Scientist: The target is a DUF427 domain-containing protein from Actinomycetes, and the site spans several strands and their neighbouring loops.

Its sequence is: MTRAVWNGTVVAEVARTVAVEGNPYVPPDALRREYVATSRTRTWCFWKGVARYYTVRVGGASLPHGAGYHPRPSPPARRIPGHAAFGPGVVVEDHREPE

The starting antibody Fv is: VH: EVQLVQSGAEVKKPGSSVKVSCKASGGDKFFLPISWVRQAPGQGLEWMGGINPFAGYTNYAQKFQGRVTITADESTSTAYMELSSLRSEDTAVYYCARISPFFFMAYIWGQGTLVTVSS VL: NFMLTQPHSVSESPGKTVTISCTRSSGSDGSGTFYWYQQRPGSAPTTVIYRANQRRSGVPDRFSGSIDSSSNSASLTISGLKTEDEADYYCQSIDLEDAELVFGGGTKLTVL

The predicted pose of the binder on its target:
């Protein structure tokens, strides 16, 4: 399992990620929605398309733009619709339960 | 620690072409997307296009479509921008810039290449 | 499909505060956020503010960015002005409909 952790809390967990530019992207249903809020900020990647962002919120603390996603990615990135990548401060780690 | 080093200044005649190189060096394990931006004397910046060589994808600004060709050689970590059918209005400093994968910000710039188009 | 308007020049004394405005023309729907660049003479530009108000690593906290959605504008504010802040400053936004970067004409900051 791959986990995204911020401020001691798992904010996303998934069995497999999609790697793009060496960054792990998680499917939109892997996000724990109680810890993310949408932002009005929109940016643009010339090859992935328009990017939108989430604020990560845990226990009253906030990380603006802690995750980003492409709701309608450009053709070369069509494998990551709505998938989220995580910015600085969010630790993405491979977590396996011991047998 | 990553640097972008561009080829030297060029003087060109109208109607000819110019090809500017941009070599990435340093400890970067990936050849990240490169954007090309120009600046005419006393003017603002203009985005010309960009390349993601890993994805095999190139995007051009509409103003330059048909005149600009952007390529890359991953084995030498070098991007190229070629502008054809040069006019005097193409006299500018041409910059390459590396685009961050998360923030989509030009965070490393080449030193710039002056291209002068004169008769 | 819009233009960005900046003042041609601004000046202020060391230690003071300056604000550089950037206004999008009509058509604010379908536009992205703002970025700010600093360019010293003879040098490449550097990004100082991205996504409206985020400072690039290494940029002093006396630099700040803001957006006013009601006036379709952004501002770069530099407090505690230093002589090394003397440079040209460019705003940039994004035409999301045409998928193009749009730059302002630049503002020359003089620190007197």
């Amino acid at each position: 399992m791959t986990r995204a952790v911020w401020n001691g809390t798992v904010v996303a967990e998934v069995a497999r990620t999609v790697a793009v530019e060496g960054n792990p992207y998680v499917p939109p249903d892997a996000l724990r929605r109680e810890y993310v809020a949408t932002s009005r900020t929109r940016t643009w990647c010339f090859w992935k398309g328009v990017a939108r962002y989430y604020t990560v919120r845990v226990g009253g603390a906030s990380l603006p733009h802690g995750a980003g996603y492409h709701p309608r990615p450009s053709p070369p990135a069509r494998r990551i619709p709505g998938h989220a990548a995580f910015g600085p401060g969010v630790v993405v780690e491979d977590h396996r339960e011991p047998e | 620690e990553v640097q972008l080093v561009q080829s030297g200044a060029e003087v060109k005649k109208p109607g000819s072409s110019v090809k500017v190189s941009c070599k990435a060096s340093g400890g970067d394990k990936f050849f990240l997307p490169i954007s090309w931006v120009r600046q005419a004397p006393g003017q603002g910046l203009e985005w010309m296009g960009g390349i993601n060589p890993f994805a095999g994808y190139t995007n051009y600004a509409q103003k330059f479509q048909g005149r600009v060709t952007i390529t890359a050689d991953e084995s030498t970590s070098t991007a190229y921008m070629e502008l054809s059918s040069l006019r005097s209005e193409d006299t500018a400093v041409y910059y390459c810039a590396r685009i961050s994968p998360f923030f989509f910000m030009a965070y490393i710039w080449g030193q710039g290449t002056l291209v002068t188009v004169s008769s | 499909n819009f233009m960005l308007t900046q003042p041609h020049s601004v000046s202020e004394s060391p230690g003071k505060t300056v604000t550089i405005s950037c206004t999008r023309s009509s058509g604010s729907d379908g536009s992205g956020t703002f970025y700010w660049y600093q360019q010293r003479p003879g040098s490449a530009p550097t990004t100082v503010i991205y996504r409206a108000n985020q400072r690039r690593s290494g940029v002093p906290d006396r630099f700040s960015g803001s957006i006013d959605s009601s006036s379709n504008s952004a501002s770069l504010t530099i407090s505690g002005l230093k002589t090394e802040d003397e440079a040209d400053y460019y705003c940039q936004s994004i035409d999301l409909e045409d998928a193009e970067l749009v730059f302002g004409g630049g503002t020359k900051l003089t620190v007197l």

How do they meet?

Colleague: Binder residues carry H: or L: for the heavy or light chain, target residues have no prefix, and numbering is sequential along each chain. The heavy chain covers the aromatic Phe46 and Trp47, the light chain lies along Thr41 to Thr43, and both reach Trp44 and Tyr53. All structures and outcomes here are predictions, with no measured affinities behind them.

Scientist: What comes of H:Tyr57→Lys, H:Pro101→Phe and L:Ala99→Asn?

Colleague: H:Tyr57 rests against Trp47 and Pro76, and L:Ala99 against Trp44. H:Pro101 touches Glu21, and its backbone hydrogen-bonds to Lys48. Predicted affinity is far lower than for the start, our baseline. No reliable pose emerges, so the responsible edit is unclear.

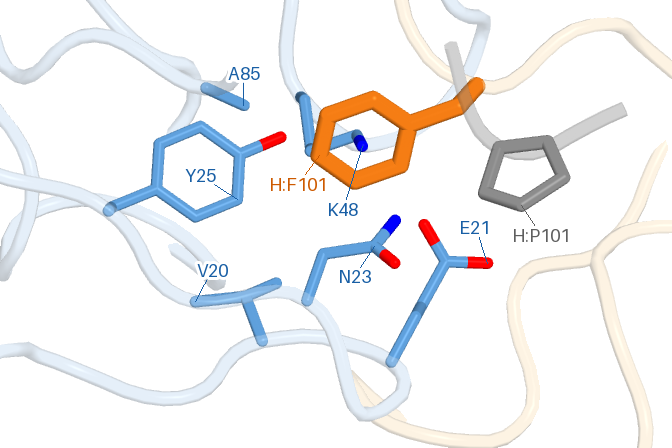
H:Pro101→Phe is overlaid on the baseline pose near Glu21 and Lys48, with the old side chain gray, the new one orange and target residues blue. Here and below, any dashes link polar atoms that lie close in one sampled model; only those that persist from model to model count as bonds in the text.

Scientist: And H:Pro33→Trp, H:Asn52→Thr and H:Phe104→Met?

Colleague: H:Pro33 meets Glu21, Phe46 and Trp47, H:Asn52 meets Trp47, and H:Phe104 sits among Trp44, Cys45, Lys48, Ala51 and His70. Computed binding goes down sharply. The placement is uncertain, but tryptophan may crowd the aromatic loop while methionine gives up ring packing.

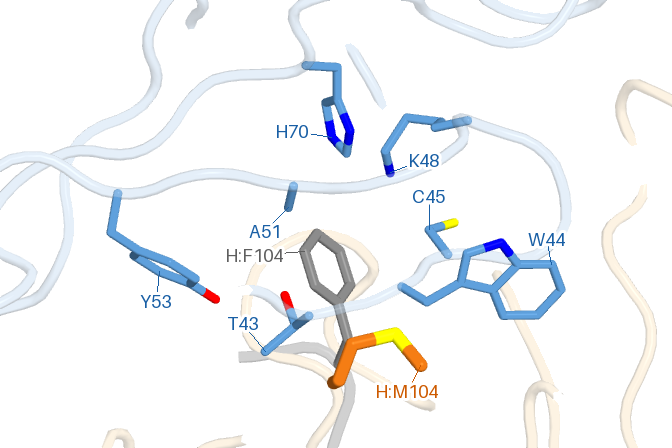
H:Phe104→Met is shown with Trp44, Cys45 and His70.

Scientist: How about H:Pro33→Ala, H:Gly50→Ala and H:Asn52→Arg?

Colleague: The proline and asparagine flank Trp47, while H:Gly50 grazes Phe46. The predicted effect is strongly negative, with no dependable pose. Arginine might be too long here, though the edits cannot be separated.

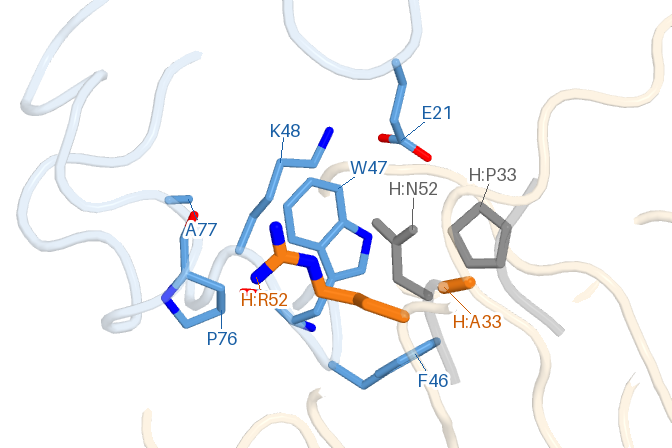
H:Asn52→Arg and H:Pro33→Ala are overlaid on the baseline pose near Glu21, Phe46 and Trp47.

Scientist: What does H:Pro101→Tyr do alone?

Colleague: It replaces the CDR-H3 proline that contacts Glu21 and Lys48. Predicted affinity is much lower, and the complex cannot be placed with confidence. Proline restricts the backbone, so with these neighbours it may hold the loop in shape.

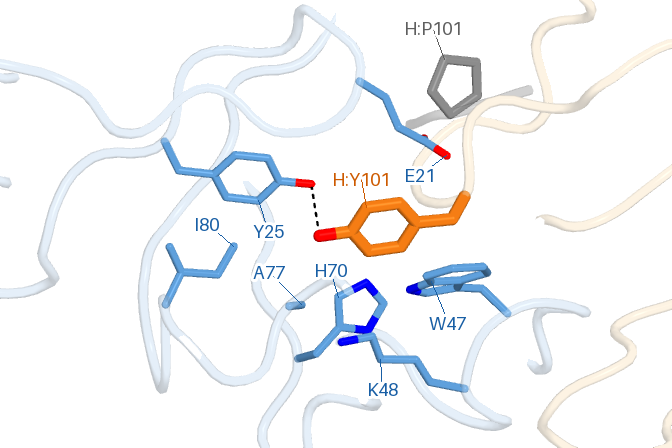
H:Pro101→Tyr appears with Glu21, Trp47 and Lys48.

Scientist: Take H:Tyr57→Ile, H:Phe104→Leu and L:Thr33→His.

Colleague: H:Tyr57 covers Trp47, and H:Phe104 lies by Trp44 and Cys45. L:Thr33 touches Thr41 and pairs backbone to backbone with Arg42. Computed binding goes far down. Losing both rings may cost packing, but there is no trustworthy structure to confirm that.

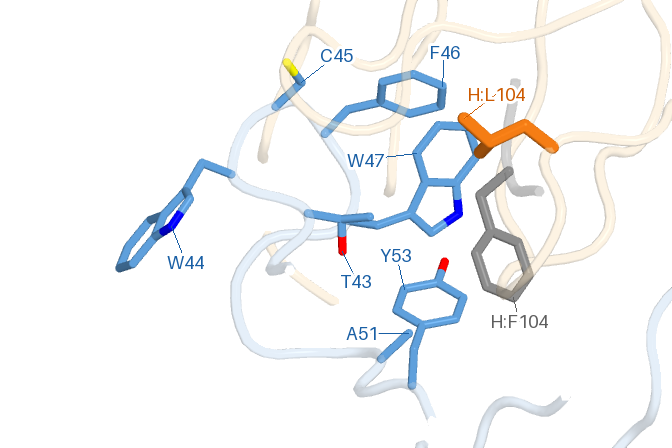
H:Phe104→Leu is shown near Trp44, Cys45 and Ala51.

Scientist: What about H:Phe102→Pro, L:Ser31→Asp and L:Leu101→Trp?

Colleague: H:Phe102 nestles among Tyr53, Ala67, Gly68 and Ala85 to Gly87, with a backbone hydrogen bond to Tyr53. The L:Ser31 backbone bonds to Arg42, and L:Leu101 touches Trp44. The predicted effect is heavily negative, leaving the start as baseline. The pose is unresolved, though proline's lack of an aromatic ring and a backbone NH could matter.

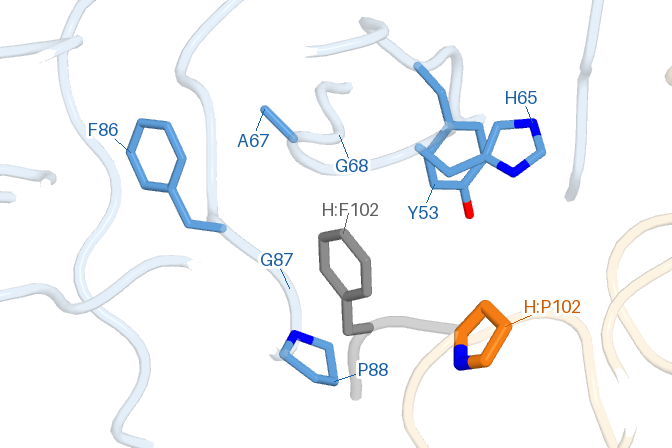
H:Phe102→Pro is overlaid on the baseline pose beside Tyr53, Ala67 and Phe86.

Scientist: And H:Phe31→Arg by itself?

Colleague: That CDR-H1 phenylalanine has no lasting target contact. Predicted affinity is higher, and this variant becomes the baseline. Arginine makes no lasting contact either, so the contacts don't explain the gain. A charged side chain may simply suit an exposed position better.

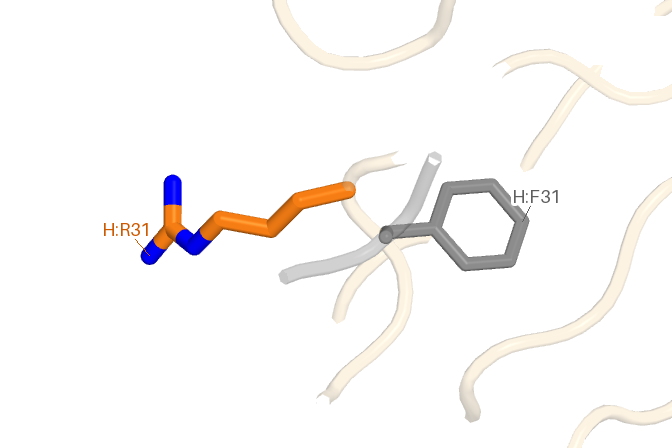
H:Phe31→Arg is shown with no target residue close enough to draw.

Scientist: What follows from H:Pro33→Asp, H:Ile99→Glu and L:Ala99→Arg?

Colleague: H:Pro33 now touches Glu21 and Phe46, H:Ile99 skims Phe46, and L:Ala99 meets Trp44. Computed binding goes up, and all three edits join the baseline. H:Asp33 lies against Phe46 and hydrogen-bonds to its backbone, despite the like charge of nearby Glu21. H:Glu99 has no persistent contact, and L:Arg99 stays on Trp44.

Elsewhere, H:Arg31 and H:Phe54 reach Glu21 and H:Asn52 bonds to Trp47, while CDR-H3 loses its backbone bonds to Lys48 and Tyr53. The new contacts plausibly outweigh the losses, but no single edit can take credit.

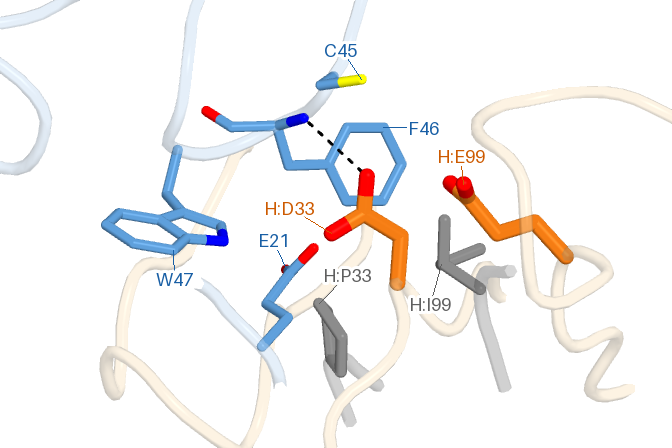
H:Pro33→Asp and H:Ile99→Glu appear with Glu21, Phe46 and Trp47.

Scientist: How do H:Asp33→Gly, L:Arg51→Lys and L:Glu100→Tyr fare?

Colleague: H:Asp33 holds the Phe46 backbone, and L:Glu100 brushes Trp44. L:Arg51 lies across Thr41, Thr43 and Tyr53 and hydrogen-bonds to His65. Predicted affinity is far lower. Glycine loses the Phe46 bond, lysine loses Thr41 and the His65 bond, and tyrosine hardly reaches Trp44. The recent gains at Glu21 and Trp47 also vanish. Lost hydrogen bonds are a likely cause, despite new H:Met105 packing against Trp44 and Phe46.

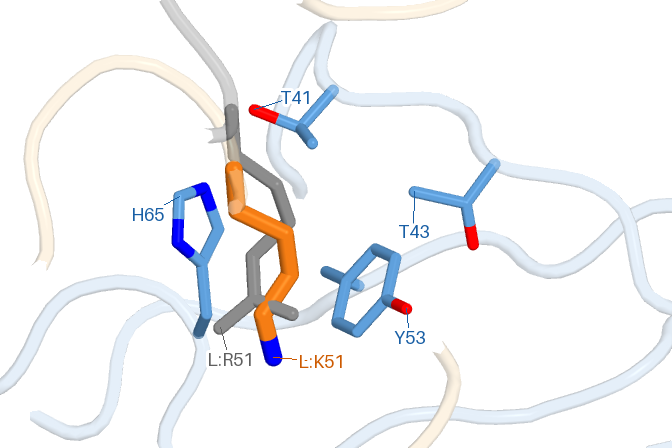
L:Arg51→Lys is shown with Thr41, Thr43, Tyr53 and His65.

Scientist: What about L:Arg99→Asn alone?

Colleague: The arginine leans on Trp44. The predicted effect is negative. Asparagine still touches that ring, but H:Arg31 leaves Glu21 and H:Phe103 leaves Cys45. A long, positively charged side chain may suit the electron-rich indole better than a short amide.

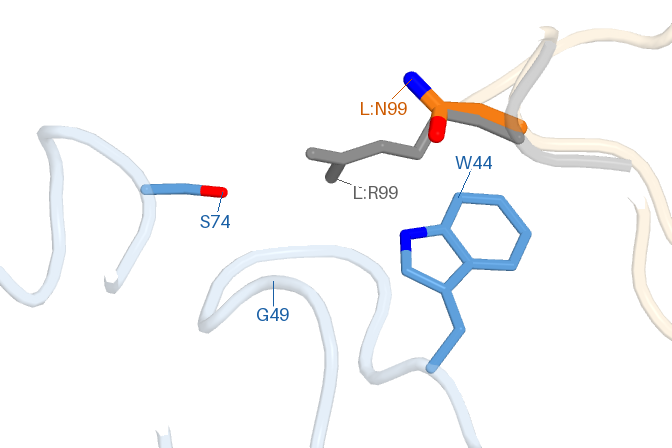
L:Arg99→Asn appears with Trp44, Gly49 and Ser74.

Scientist: And L:Tyr35→Leu, L:Arg99→Met and L:Leu101→Trp?

Colleague: L:Tyr35 grazes Thr43, and the other two contact Trp44. Computed binding goes down steeply. Leucine has no stable contact, methionine keeps Trp44, and tryptophan scarcely touches it. CDR-H3 also loses packing at Tyr53 and Pro88. L:Trp101 may be too bulky, which fits both variants carrying it, though neither isolates it.

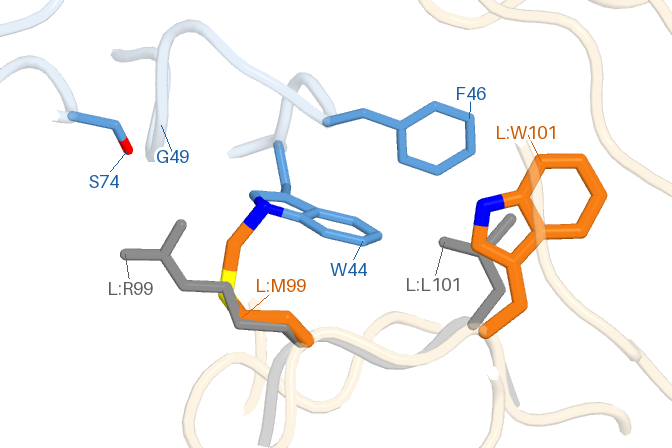
L:Arg99→Met and L:Leu101→Trp are shown near Trp44 and Phe46.

Scientist: Consider H:Arg31→His, H:Phe102→Met and H:Phe103→Leu.

Colleague: H:Arg31 touches Glu21, and H:Phe102 spans Tyr53, Ala67 and Ala85 to Pro88. H:Phe103 occupies a pocket lined by Tyr25, Cys45, Ala51, Tyr53, Gly68, His70 and Ala85. Predicted affinity is much lower, with no credible pose. Flat rings probably fill this region better than aliphatic chains.

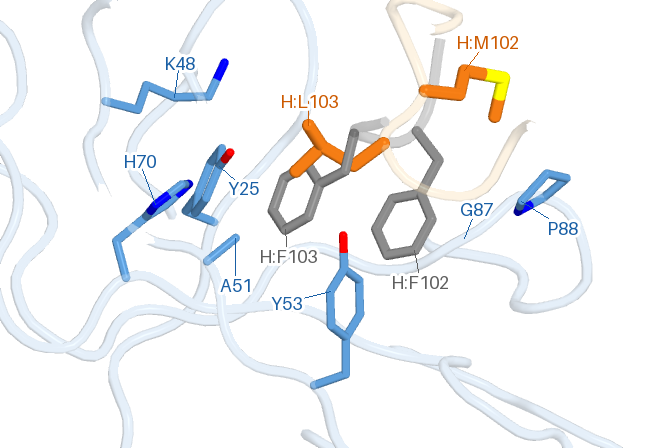
H:Phe102→Met and H:Phe103→Leu appear with Tyr25, Tyr53, His70 and Pro88.

Scientist: What happens with H:Gly50→Val, H:Ala55→Trp and L:Asp29→Glu?

Colleague: H:Gly50 skims Phe46, H:Ala55 touches Trp47, and the L:Asp29 backbone bonds to Arg42. Computed binding goes down. Valine now presses on Phe46, and the other two keep their partners. Some new contacts form, but H:Asp33 loses its bond to Phe46 and the framework residue H:Trp47 loses its packing there. Added bulk may displace the target loop.

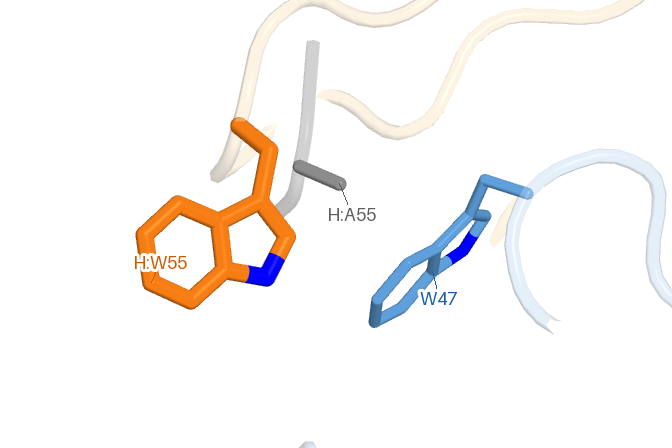
H:Ala55→Trp is shown beside the target's Trp47.

Scientist: How about H:Asn52→Tyr, L:Tyr35→His and L:Glu100→Trp?

Colleague: H:Asn52 hydrogen-bonds to Glu21 and Trp47, while L:Tyr35 and L:Glu100 lightly touch Thr43 and Trp44, respectively. The predicted effect is strongly negative, so the baseline stands. The geometry is uncertain, but tyrosine seems unlikely to reproduce the compact amide's bonds.

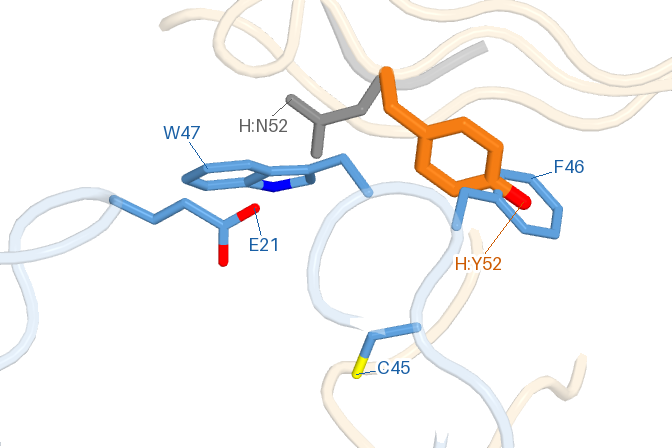
H:Asn52→Tyr is overlaid on the baseline pose near Glu21, Phe46 and Trp47.

Scientist: And H:Tyr57→Thr, H:Pro101→Tyr and H:Phe103→Tyr?

Colleague: H:Tyr57 contacts Phe46, Trp47 and Pro76, H:Pro101 now only grazes Asn23, and H:Phe103 fills the pocket. Predicted affinity is higher, and all three edits are kept. H:Thr57 retains Trp47, and H:Tyr101 rests on Gly87 and Pro88. H:Tyr103 stays in the pocket, adding hydrogen bonds to Tyr25 and His70 and a backbone bond to Tyr53. H:Phe102 shifts to Glu21 and Asn23, and H:Asp33 no longer sits close to Glu21's charge.

The hydroxyl of H:Tyr103 plausibly satisfies the pocket's polar groups, though its share is not isolated. H:Pro101→Tyr, damaging alone earlier, may be tolerated because the proline has already lost its original contacts.

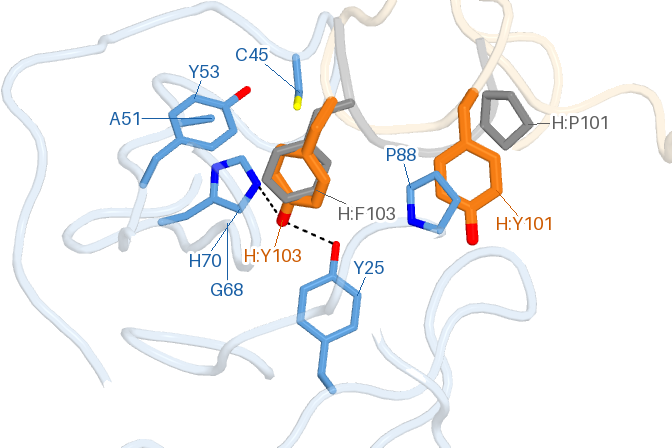
H:Phe103→Tyr and H:Pro101→Tyr appear with Tyr25, Tyr53, His70 and Pro88.

Scientist: Which design is best overall?

Colleague: That one, with a confidently modelled interface and far higher predicted affinity than the start. It carries H:Phe31→Arg, H:Pro33→Asp, H:Tyr57→Thr, H:Ile99→Glu, H:Pro101→Tyr, H:Phe103→Tyr and L:Ala99→Arg.

Its sequence is: VH: EVQLVQSGAEVKKPGSSVKVSCKASGGDKFRLDISWVRQAPGQGLEWMGGINPFAGTTNYAQKFQGRVTITADESTSTAYMELSSLRSEDTAVYYCARESYFYFMAYIWGQGTLVTVSS VL: NFMLTQPHSVSESPGKTVTISCTRSSGSDGSGTFYWYQQRPGSAPTTVIYRANQRRSGVPDRFSGSIDSSSNSASLTISGLKTEDEADYYCQSIDLEDRELVFGGGTKLTVL

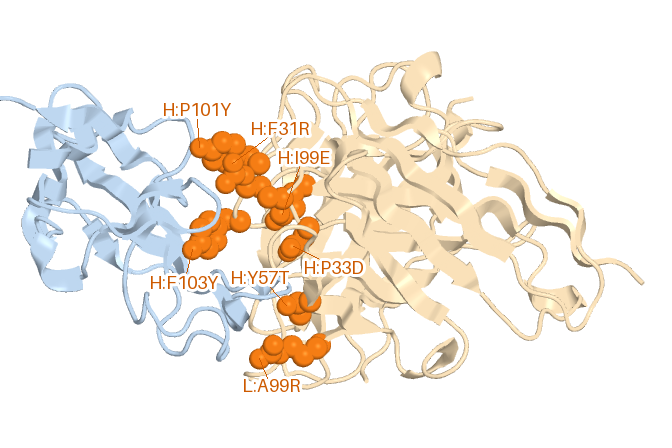
The whole final complex shows the target in pale blue, the binder in pale orange and side chains differing from the start as orange spheres.

Scientist: So what does this target want from a binder?

Colleague: The predictions favor aromatic packing supported by hydrogen bonds. In CDR-H3, that means rings at H:102 to H:104, with H:Tyr103 reaching Tyr25 and His70. Around Phe46 and Trp47, they favor compact polar residues such as H:Asp33, H:Asn52 and H:Asn59, with small side chains at H:50 and H:55. Arginine suits H:31 near Glu21, L:51 by His65, and L:99, which joins L:Ile94 and L:Leu101 around Trp44. CDR-L1 holds Arg42 through its backbone.

They disfavor crowding Trp44, Phe46 and Trp47 or stripping rings from CDR-H3, although that evidence comes from combined edits. Tyrosine at H:101 appears to depend on its neighbours, so avoid transferring it alone.